Client: The target is a DUF6482 family protein from Pseudomonas aeruginosa.

Target sequence: MNMQDLAGRVQAGHIDALHLVSLEGGIYVLEAQMGGRAYPVEDDLGQPVSLRSVEHARQVLRGLDRVPVSLVS

Starting antibody Fv, with heavy and light chains each numbered sequentially: VH: QVQLVESGGGVVQPGRSLRLSCAASGFTFSDYAMHWVRQAPGKGLEWVAVIFKRPSIKYYTDSVKGRFTISRDNSKNTLYLQMNTLRAEDTAVYYCARTLNDDPDSDSLGISVWGKGTTVTVSS VL: DIQMTQSPSSLSASVGDRVTITCRASQSISKYLNWYQQKPGKAPKLLIYAASSLQSGVPSRFSGSGSGTDFTLTISSLQPEDFATYYCQQDYSAPYTFGGGTKVEIK

Here is the predicted structure of the unmutated complex.
């Protein structure tokens, strides 16, 4: 789902959590947990949103603070 | 010893396709992010694409997006670059490249292992 | 996309000189900056990663510094084997762009 879809689903109460999934080199990708399934969060170009830290994630997710964000391996 | 060997370069006309291969040995290929980096004659380095150990996680430079596909076959220890709709500006030496380490706690995707490169020439 | 601007594009120096090369990012990249050396006809070689970490096997006369947008590669005493082209690269956010390069030539 892209960031716009994510924002709409957060507002609708459909998103249980956001996970930061660790990759090589200290890169994180973002996954939305919805209905027991994980959905990749993508930018407007269909590429996975990638992040360098939890603080970076907070900047990108500004306005979506209602949903817990956690690190996963 | 860690080694990367590229193949599949050649001379082709604009609009044609090529597939580059990179054979990896001496390390656990499936644990590393892999890059393609190119260098046009007399020009600087240009990062082209990356594929992570989760192969659905891929990124491309803007000029190749939609035309090039990076992929990996972990059972064959091989990285690929499928290059479609080739243009004159794609003429370059293409390097297969591996990140510094496989550690998710590292602070770098720096490229410590390079192949020798394979040359792609796109001309009429 | 993050643009990386290297300065100078070229320089001439003598053996024993202190050489400083700069790299500027168009937005903050924290410490996610690599430096490479390339000699004609060869693949690049990683010198510095994470702005200041020296890669294994690289002589200690090479050092990196900076964070945010402004980064420096320093060669404390230039040796004959150091005449090459040097590139910075950010790995903060894809596309992982290189700088334009700095050619270091013998005076």
């Amino acid at each position: 789902m892209n960031m716009q879809d994510l924002a709409g689903r957060v507002q609708a109460g459909h998103i249980d959590a956001l996970h930061l999934v660790s990759l090589e080199g200290g890169i994180y990708v973002l996954e939305a947990q919805m209905g027991g399934r994980a959905y990749p969060v993508e930018d407007d170009l269909g590429q996975p949103v990638s992040l360098r830290s939890v603080e970076h994630a907070r900047q990108v997710l500004r306005g979506l603070d209602r949903v817990p964000v956690s690190l996963v391996s | 010893q860690v080694q990367l060997v590229e193949s599949g370069g050649g001379v082709v006309q604009p609009g044609r396709s090529l597939r580059l291969s990179c054979a990896a040995s001496g390390f656990t290929f499936s644990d590393y992010a892999m890059h393609w980096v190119r260098q046009a004659p007399g020009k600087g380095l240009e990062w082209v694409a990356v594929i992570f150990k989760r192969p659905s996680i891929k990124y491309y430079t803007d000029s190749v997006k939609g035309r090039f596909t990076i992929s990996r076959d972990n059972s064959k220890n091989t990285l690929y670059l499928q290059m479609n709709t080739l243009r004159a500006e794609d003429t370059a030496v293409y390097y297969c490249a591996r990140t510094l380490n496989d550690d998710p706690d590292s602070d770098s995707l720096g490229i410590s292992v390079w192949g020798k490169g394979t040359t792609v020439t796109v001309s009429s | 996309d993050i643009q990386m601007t290297q300065s100078p594009s070229s320089l001439s120096a003598s053996v024993g000189d202190r050489v400083t090369i700069t790299c500027r990012a168009s937005q903050s990249i924290s410490k996610y900056l690599n430096w490479y050396q390339q000699k004609p006809g060869k693949a690049p070689k990683l010198l510095i990663y994470a702005a200041s970490s020296l890669q294994s096997g690289v002589p200690s006369r090479f050092s990196g510094s900076g964070s945010g947008t402004d980064f420096t590669l320093t060669i404390s005493s230039l040796q004959p084997e150091d005449f090459a082209t040097y590139y910075c690269q950010q790995d903060y956010s894809a596309p992982y762009t290189f700088g334009g390069g700095t050619k270091v030539e013998i005076k």

Consultant: All structures and binding changes here are computational predictions, unconfirmed by measurement.

Client: What does heavy Lys53→Ser do?

Consultant: It is predicted to be strongly beneficial, and this design becomes the running best. In CDR-H2, lysine rests against target Glu24 and hydrogen-bonds to it through the backbone. Serine keeps that bond and adds one from its hydroxyl. A small donor seems to suit this carboxylate better than a long, flexible cation, even though heavy Pro104 loses a backbone bond to target Gly26.

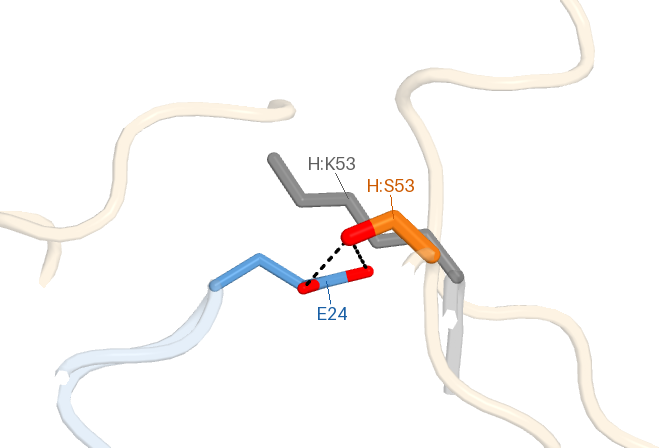
Heavy Lys53→Ser beside target Glu24, with the old side chain gray, the new one orange and target residues blue. In every panel, a dashed line is a polar contact in that particular model; the text goes by what most predictions agree on, which may be fewer bonds.

Client: And heavy Ser53→Arg?

Consultant: That is expected to reduce affinity sharply. Serine's bonds to target Glu24 give way to a complex that cannot be modelled reliably. Opposite charge is apparently not enough, and arginine may simply be too large.

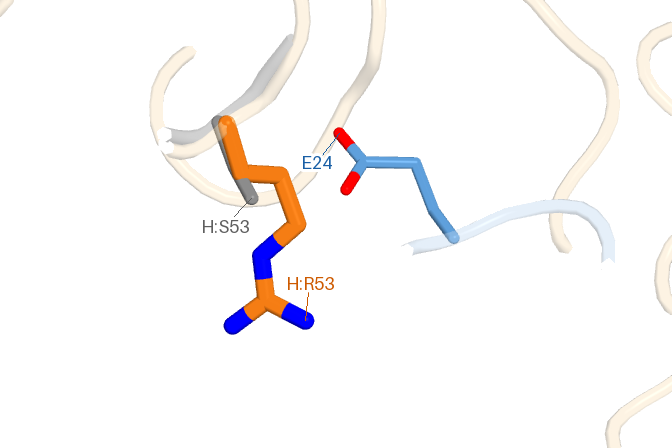
Heavy Ser53→Arg near target Glu24, overlaid on the earlier design's pose.

Client: How does heavy Tyr59→Gln fare?

Consultant: It is predicted to be highly deleterious. This CDR-H2 tyrosine lies across target Gln47, Pro48 and Ser50 and hydrogen-bonds to the Pro48 backbone. Glutamine offers only a bond to Ser50, and heavy Ile57 also loses contact with Pro48. The target loop probably needs a broad ring against it.

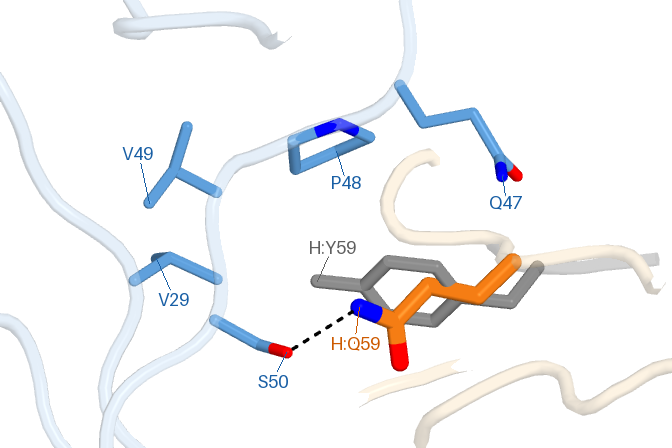
Heavy Tyr59→Gln with target Gln47, Pro48 and Ser50.

Client: What about heavy Tyr32→Phe, heavy Tyr59→Asp and light Asp91→Tyr together?

Consultant: They are expected to reduce affinity greatly, and no dependable pose emerges. Heavy Tyr32 in CDR-H1 only grazes target Glu24. Likelier costs are removing the ring at heavy 59 and the charge of light Asp91, which forms a salt bridge from CDR-L3 to target Arg52, but the effects cannot be separated.

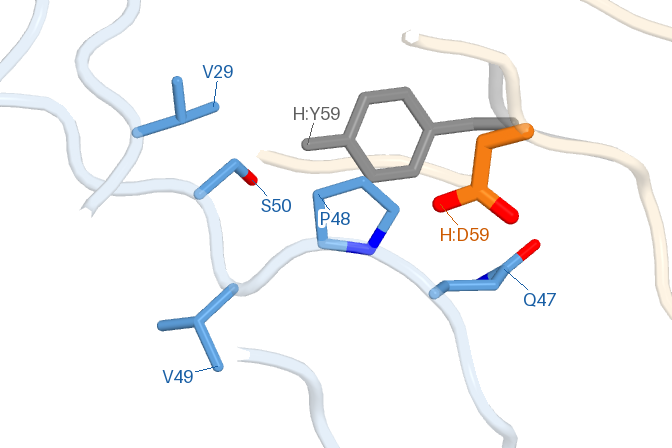
Heavy Tyr59→Asp on the earlier design's pose, near target Gln47, Pro48 and Ser50.

Client: Suppose heavy Ser53→Ile comes with light Asp91→Glu?

Consultant: The pair is predicted to be strongly deleterious. Both positions keep their backbone bonds, but isoleucine replaces the hydroxyl bond to target Glu24 with nonpolar contact, and glutamate loses the salt bridge to target Arg52 despite retaining the charge. Side-chain length seems to matter for that bridge, though either substitution could drive the decline.

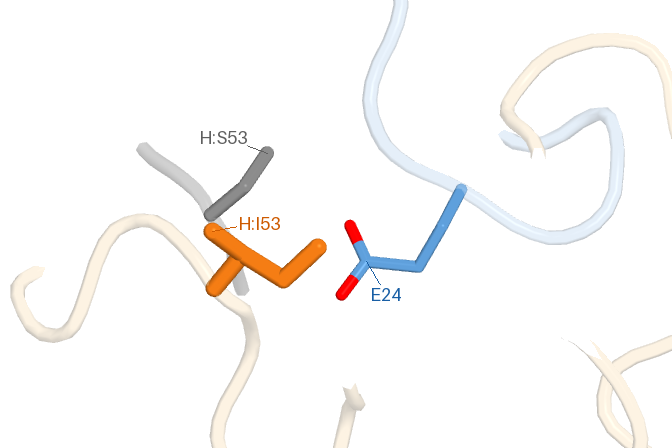
Heavy Ser53→Ile beside target Glu24.

Client: What comes of heavy Asp31→Ser with heavy Tyr59→Phe?

Consultant: This design is predicted to be neutral, so neither is kept. Heavy 31 in CDR-H1 skims target Glu24 either way. Phenylalanine gives up the bond to the target Pro48 backbone but still covers Gln47, Pro48 and Ser50, suggesting that the ring matters more than its hydroxyl.

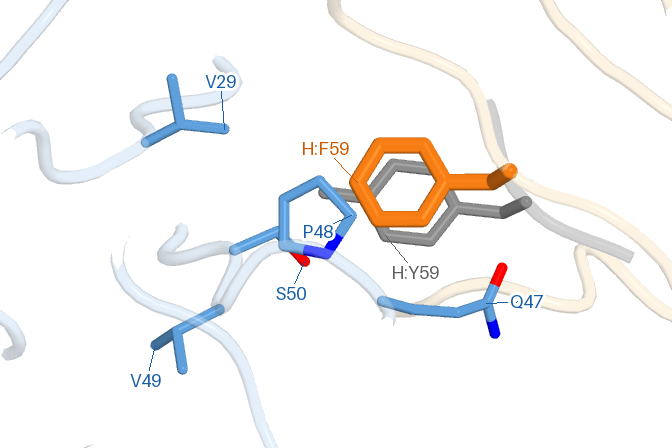
Heavy Tyr59→Phe with target Gln47, Pro48 and Ser50.

Client: And light Pro95→Arg?

Consultant: Affinity is expected to stay about the same, and the running best stands. This CDR-L3 proline has no lasting target contact, and arginine merely brushes target Leu45 and Gln47. Elsewhere, a backbone bond to target Gly25 passes from heavy Ser108 to heavy Asp103, and light Tyr92 gains one to target Arg52, without evident benefit.

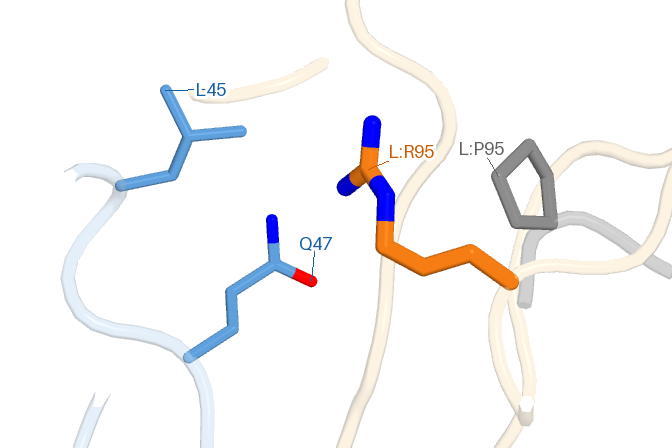
Light Pro95→Arg near target Leu45 and Gln47.

Client: How about heavy Ser53→Asp plus heavy Ser108→His?

Consultant: A large reduction in affinity is expected, with no trustworthy binding geometry. Aspartate would put a negative charge beside target Glu24, where serine donates a hydrogen bond, so repulsion is plausible. Histidine might also disturb CDR-H3, where Ser108 bonds backbone to backbone with target Gly25.

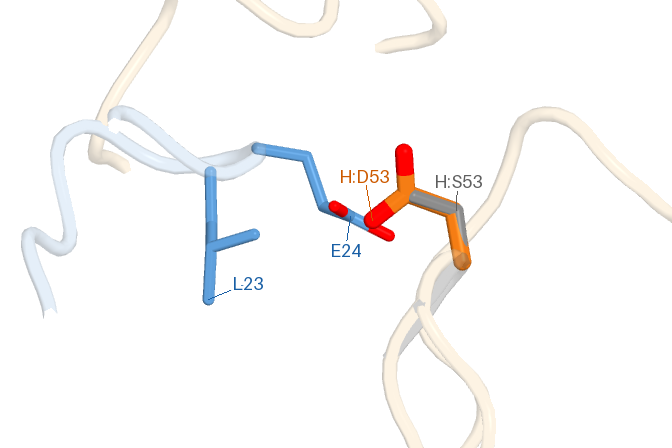
Heavy Ser53→Asp near target Leu23 and Glu24, placed on the earlier design's pose.

Client: What happens with heavy Ala33→Tyr, Ile57→Trp and Pro104→Met?

Consultant: Together they are predicted to be severely deleterious. In the running best, heavy Ala33 sits against target Glu24, heavy Ile57 meets target Leu23, Val29 and Pro48, and heavy Pro104 lightly contacts the stretch around target Glu24. Enlarging all three may crowd the site, but the new pose is too uncertain to say where.

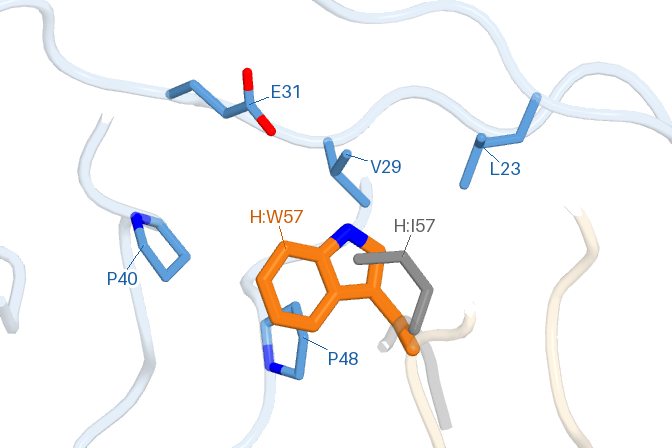
Heavy Ile57→Trp overlaid on the earlier design's pose, with target Leu23, Val29 and Pro48.

Client: And heavy Ile57→Thr with light Tyr32→Lys?

Consultant: These are expected to reduce affinity substantially. Threonine in CDR-H2 loses isoleucine's hydrophobic contacts, while lysine in CDR-L1 loses tyrosine's contact with target Arg52, which it might repel. The binder shifts, and light Asp91 loses its salt bridge. Both substitutions could contribute.

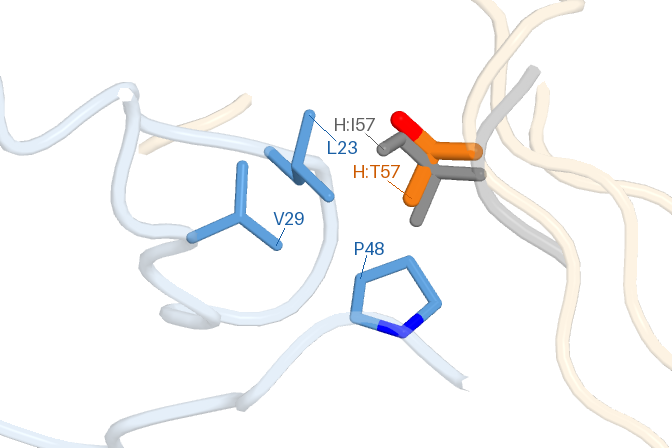
Heavy Ile57→Thr with target Leu23, Val29 and Pro48.

Client: What of heavy Ile57→Lys with light Tyr92→Asn?

Consultant: That design is predicted to be very deleterious, and its placement on the target is unresolved. Lysine would bring charge to the hydrophobic patch that isoleucine covers, while asparagine removes a CDR-L3 ring lying against target Arg52. Either is a plausible cause.

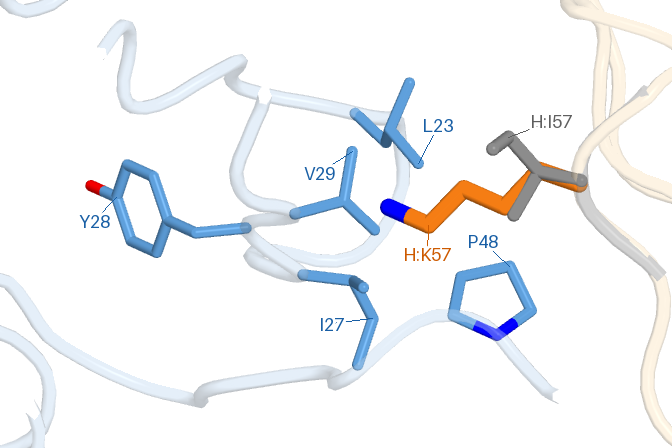
Heavy Ile57→Lys on the earlier design's pose, near target Leu23, Val29 and Pro48.

Client: What if heavy Tyr59→Phe and light Pro95→Arg are combined?

Consultant: The combination is expected to enhance affinity, and both join heavy Ser53 in the running best. Where proline made no stable contact, arginine now forms a salt bridge with target Asp43 and leans on Gln47. Phenylalanine keeps target Pro48 and Ser50 but releases Gln47 and the hydrogen bond. Light Ala94 also gains a backbone bond to target Ser50. Each substitution appears earlier in a neutral design, so they may cooperate, perhaps because removing the hydroxyl lets arginine settle in.

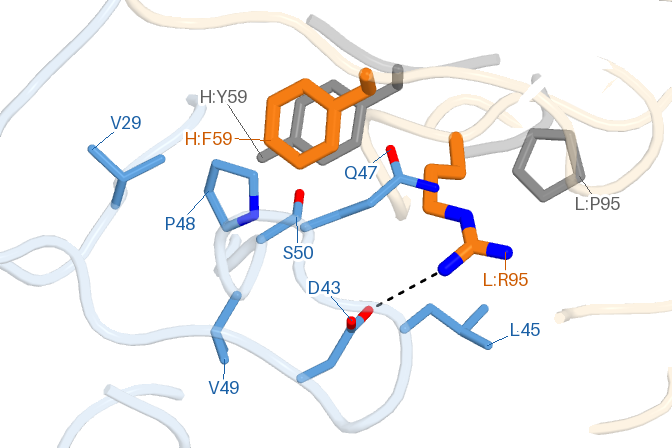
Heavy Tyr59→Phe and light Pro95→Arg with target Asp43, Gln47, Pro48 and Ser50.

Client: How do heavy Phe59→Tyr and Asp102→Ser compare with that?

Consultant: They are predicted to be deleterious. Tyrosine regains target Gln47 and the bond to the Pro48 backbone, while heavy 102 in CDR-H3 stays at the fringe of target Glu24. Contacts alone do not explain the loss, though tyrosine might compete with light Arg95 for space.

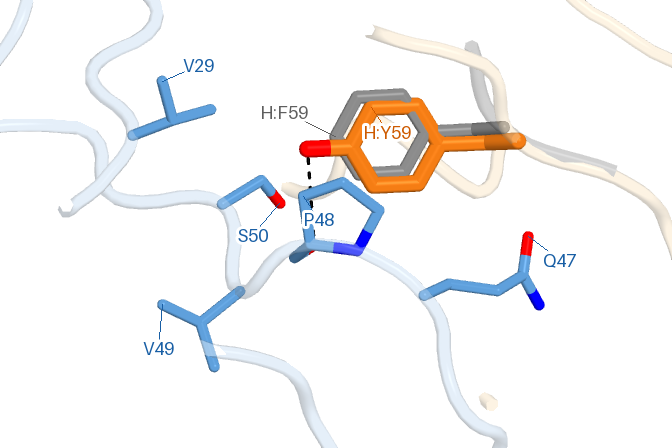
Heavy Phe59→Tyr with target Gln47, Pro48 and Ser50.

Client: And heavy Asp31→Ser with heavy Asp102→Ser?

Consultant: The predicted effect is neutral, leaving the running best unchanged. Both positions only graze target Glu24 before and after, so their charges seem dispensable. That points toward tyrosine as the cost in the previous design.

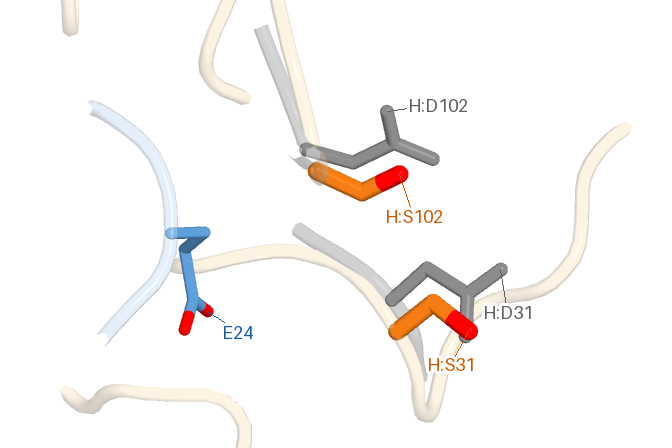
Heavy Asp31→Ser and Asp102→Ser near target Glu24.

Client: What about heavy Phe59→Tyr with heavy Ser108→Glu?

Consultant: This is expected to reduce affinity. Tyrosine again recovers its bond to target Pro48, and heavy 108 remains marginal to target Gly25. Glutamate may contribute, but the repeated decline suggests that phenylalanine is preferred once light Arg95 is present.

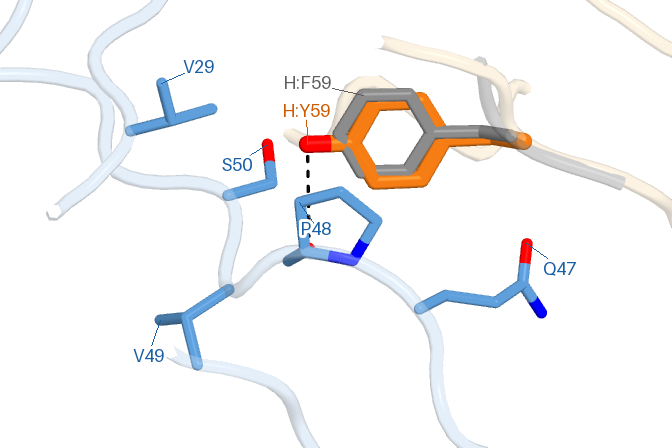
Heavy Phe59→Tyr beside target Gln47, Pro48 and Ser50.

Client: What does light Ala94→Val do?

Consultant: It is predicted to be strongly deleterious. Valine in CDR-L3 presses against target Ile27 and Ser50 but loses alanine's backbone bond to Ser50. CDR-H3 contacts also rearrange: heavy Asp107 engages the target, while heavy Asp103 and Ser106 lose backbone bonds to target Gly25 and Gly26. The branched side chain probably disrupts a close fit.

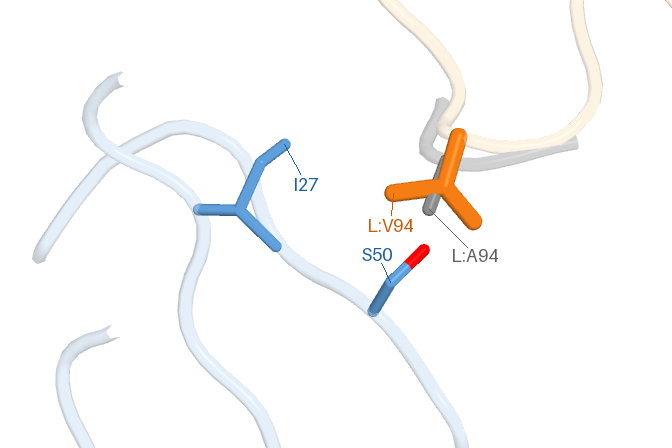
Light Ala94→Val with target Ile27 and Ser50.

Client: And heavy Asp102→Ser, heavy Ser106→Pro and light Tyr96→Phe?

Consultant: The set is predicted to be beneficial and enters the running best. Proline loses serine's backbone bond to target Gly26 and just skims Gly25, while heavy Ser108 regains its backbone bond to Gly25. Heavy 102 stays peripheral, and light 96 has no persistent target contact in either form. Proline might stiffen CDR-H3 helpfully, but the contacts do not clearly explain the gain, and no single substitution can be credited.

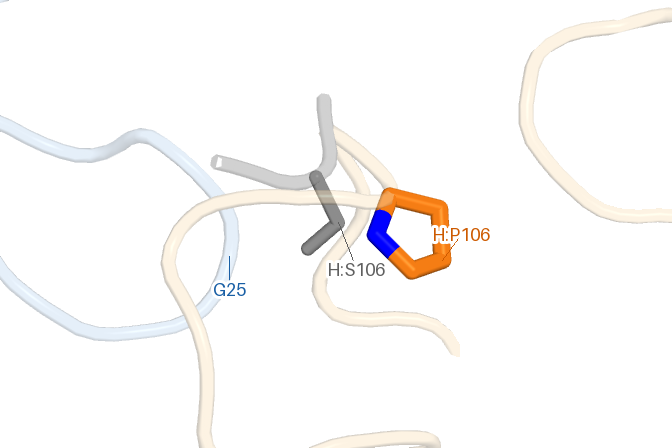
Heavy Ser106→Pro near target Gly25.

Client: Which design is best overall?

Consultant: That last one, expected to enhance affinity greatly over the start. It carries heavy Lys53→Ser, Tyr59→Phe, Asp102→Ser and Ser106→Pro, with light Pro95→Arg and Tyr96→Phe.

Final sequence: VH: QVQLVESGGGVVQPGRSLRLSCAASGFTFSDYAMHWVRQAPGKGLEWVAVIFSRPSIKFYTDSVKGRFTISRDNSKNTLYLQMNTLRAEDTAVYYCARTLNSDPDPDSLGISVWGKGTTVTVSS VL: DIQMTQSPSSLSASVGDRVTITCRASQSISKYLNWYQQKPGKAPKLLIYAASSLQSGVPSRFSGSGSGTDFTLTISSLQPEDFATYYCQQDYSARFTFGGGTKVEIK

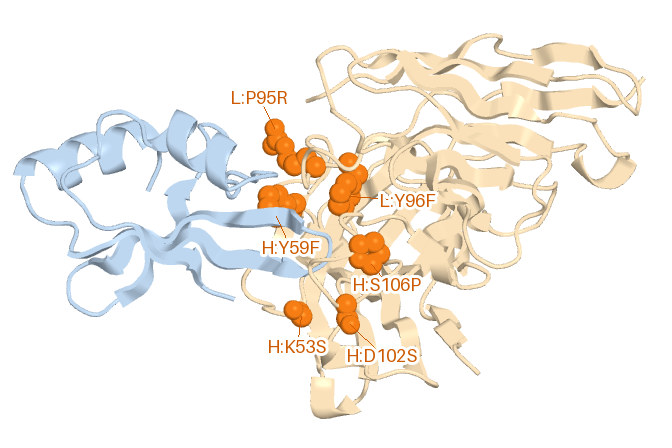
The final complex, with the target pale blue, the binder pale orange and side chains that differ from the start as orange spheres.

Client: So what does this target want from a binder?

Consultant: The predictions favor small residues around target Glu24: a serine donor at heavy 53, alongside heavy Ala33. Hydrophobic heavy Phe52, Ile57 and Leu109 cover target Leu23, Ile27 and Val29, heavy Arg54 pairs with target Glu31, and the CDR-H3 backbone bonds to target Gly25 and Gly26. Target Pro48 is best met by a ring at heavy 59, preferably phenylalanine when light Arg95 reaches target Asp43. Target Arg52 is held by light Asp91, Tyr32 and Tyr92, and light 94 does better as alanine.

They disfavor long cations at heavy 53, glutamine at heavy 59 and valine at light 94. With less certainty, since these substitutions come in groups, they also argue against aspartate or isoleucine at heavy 53, polar or bulky residues at heavy 57, and disturbing the light-chain residues around target Arg52.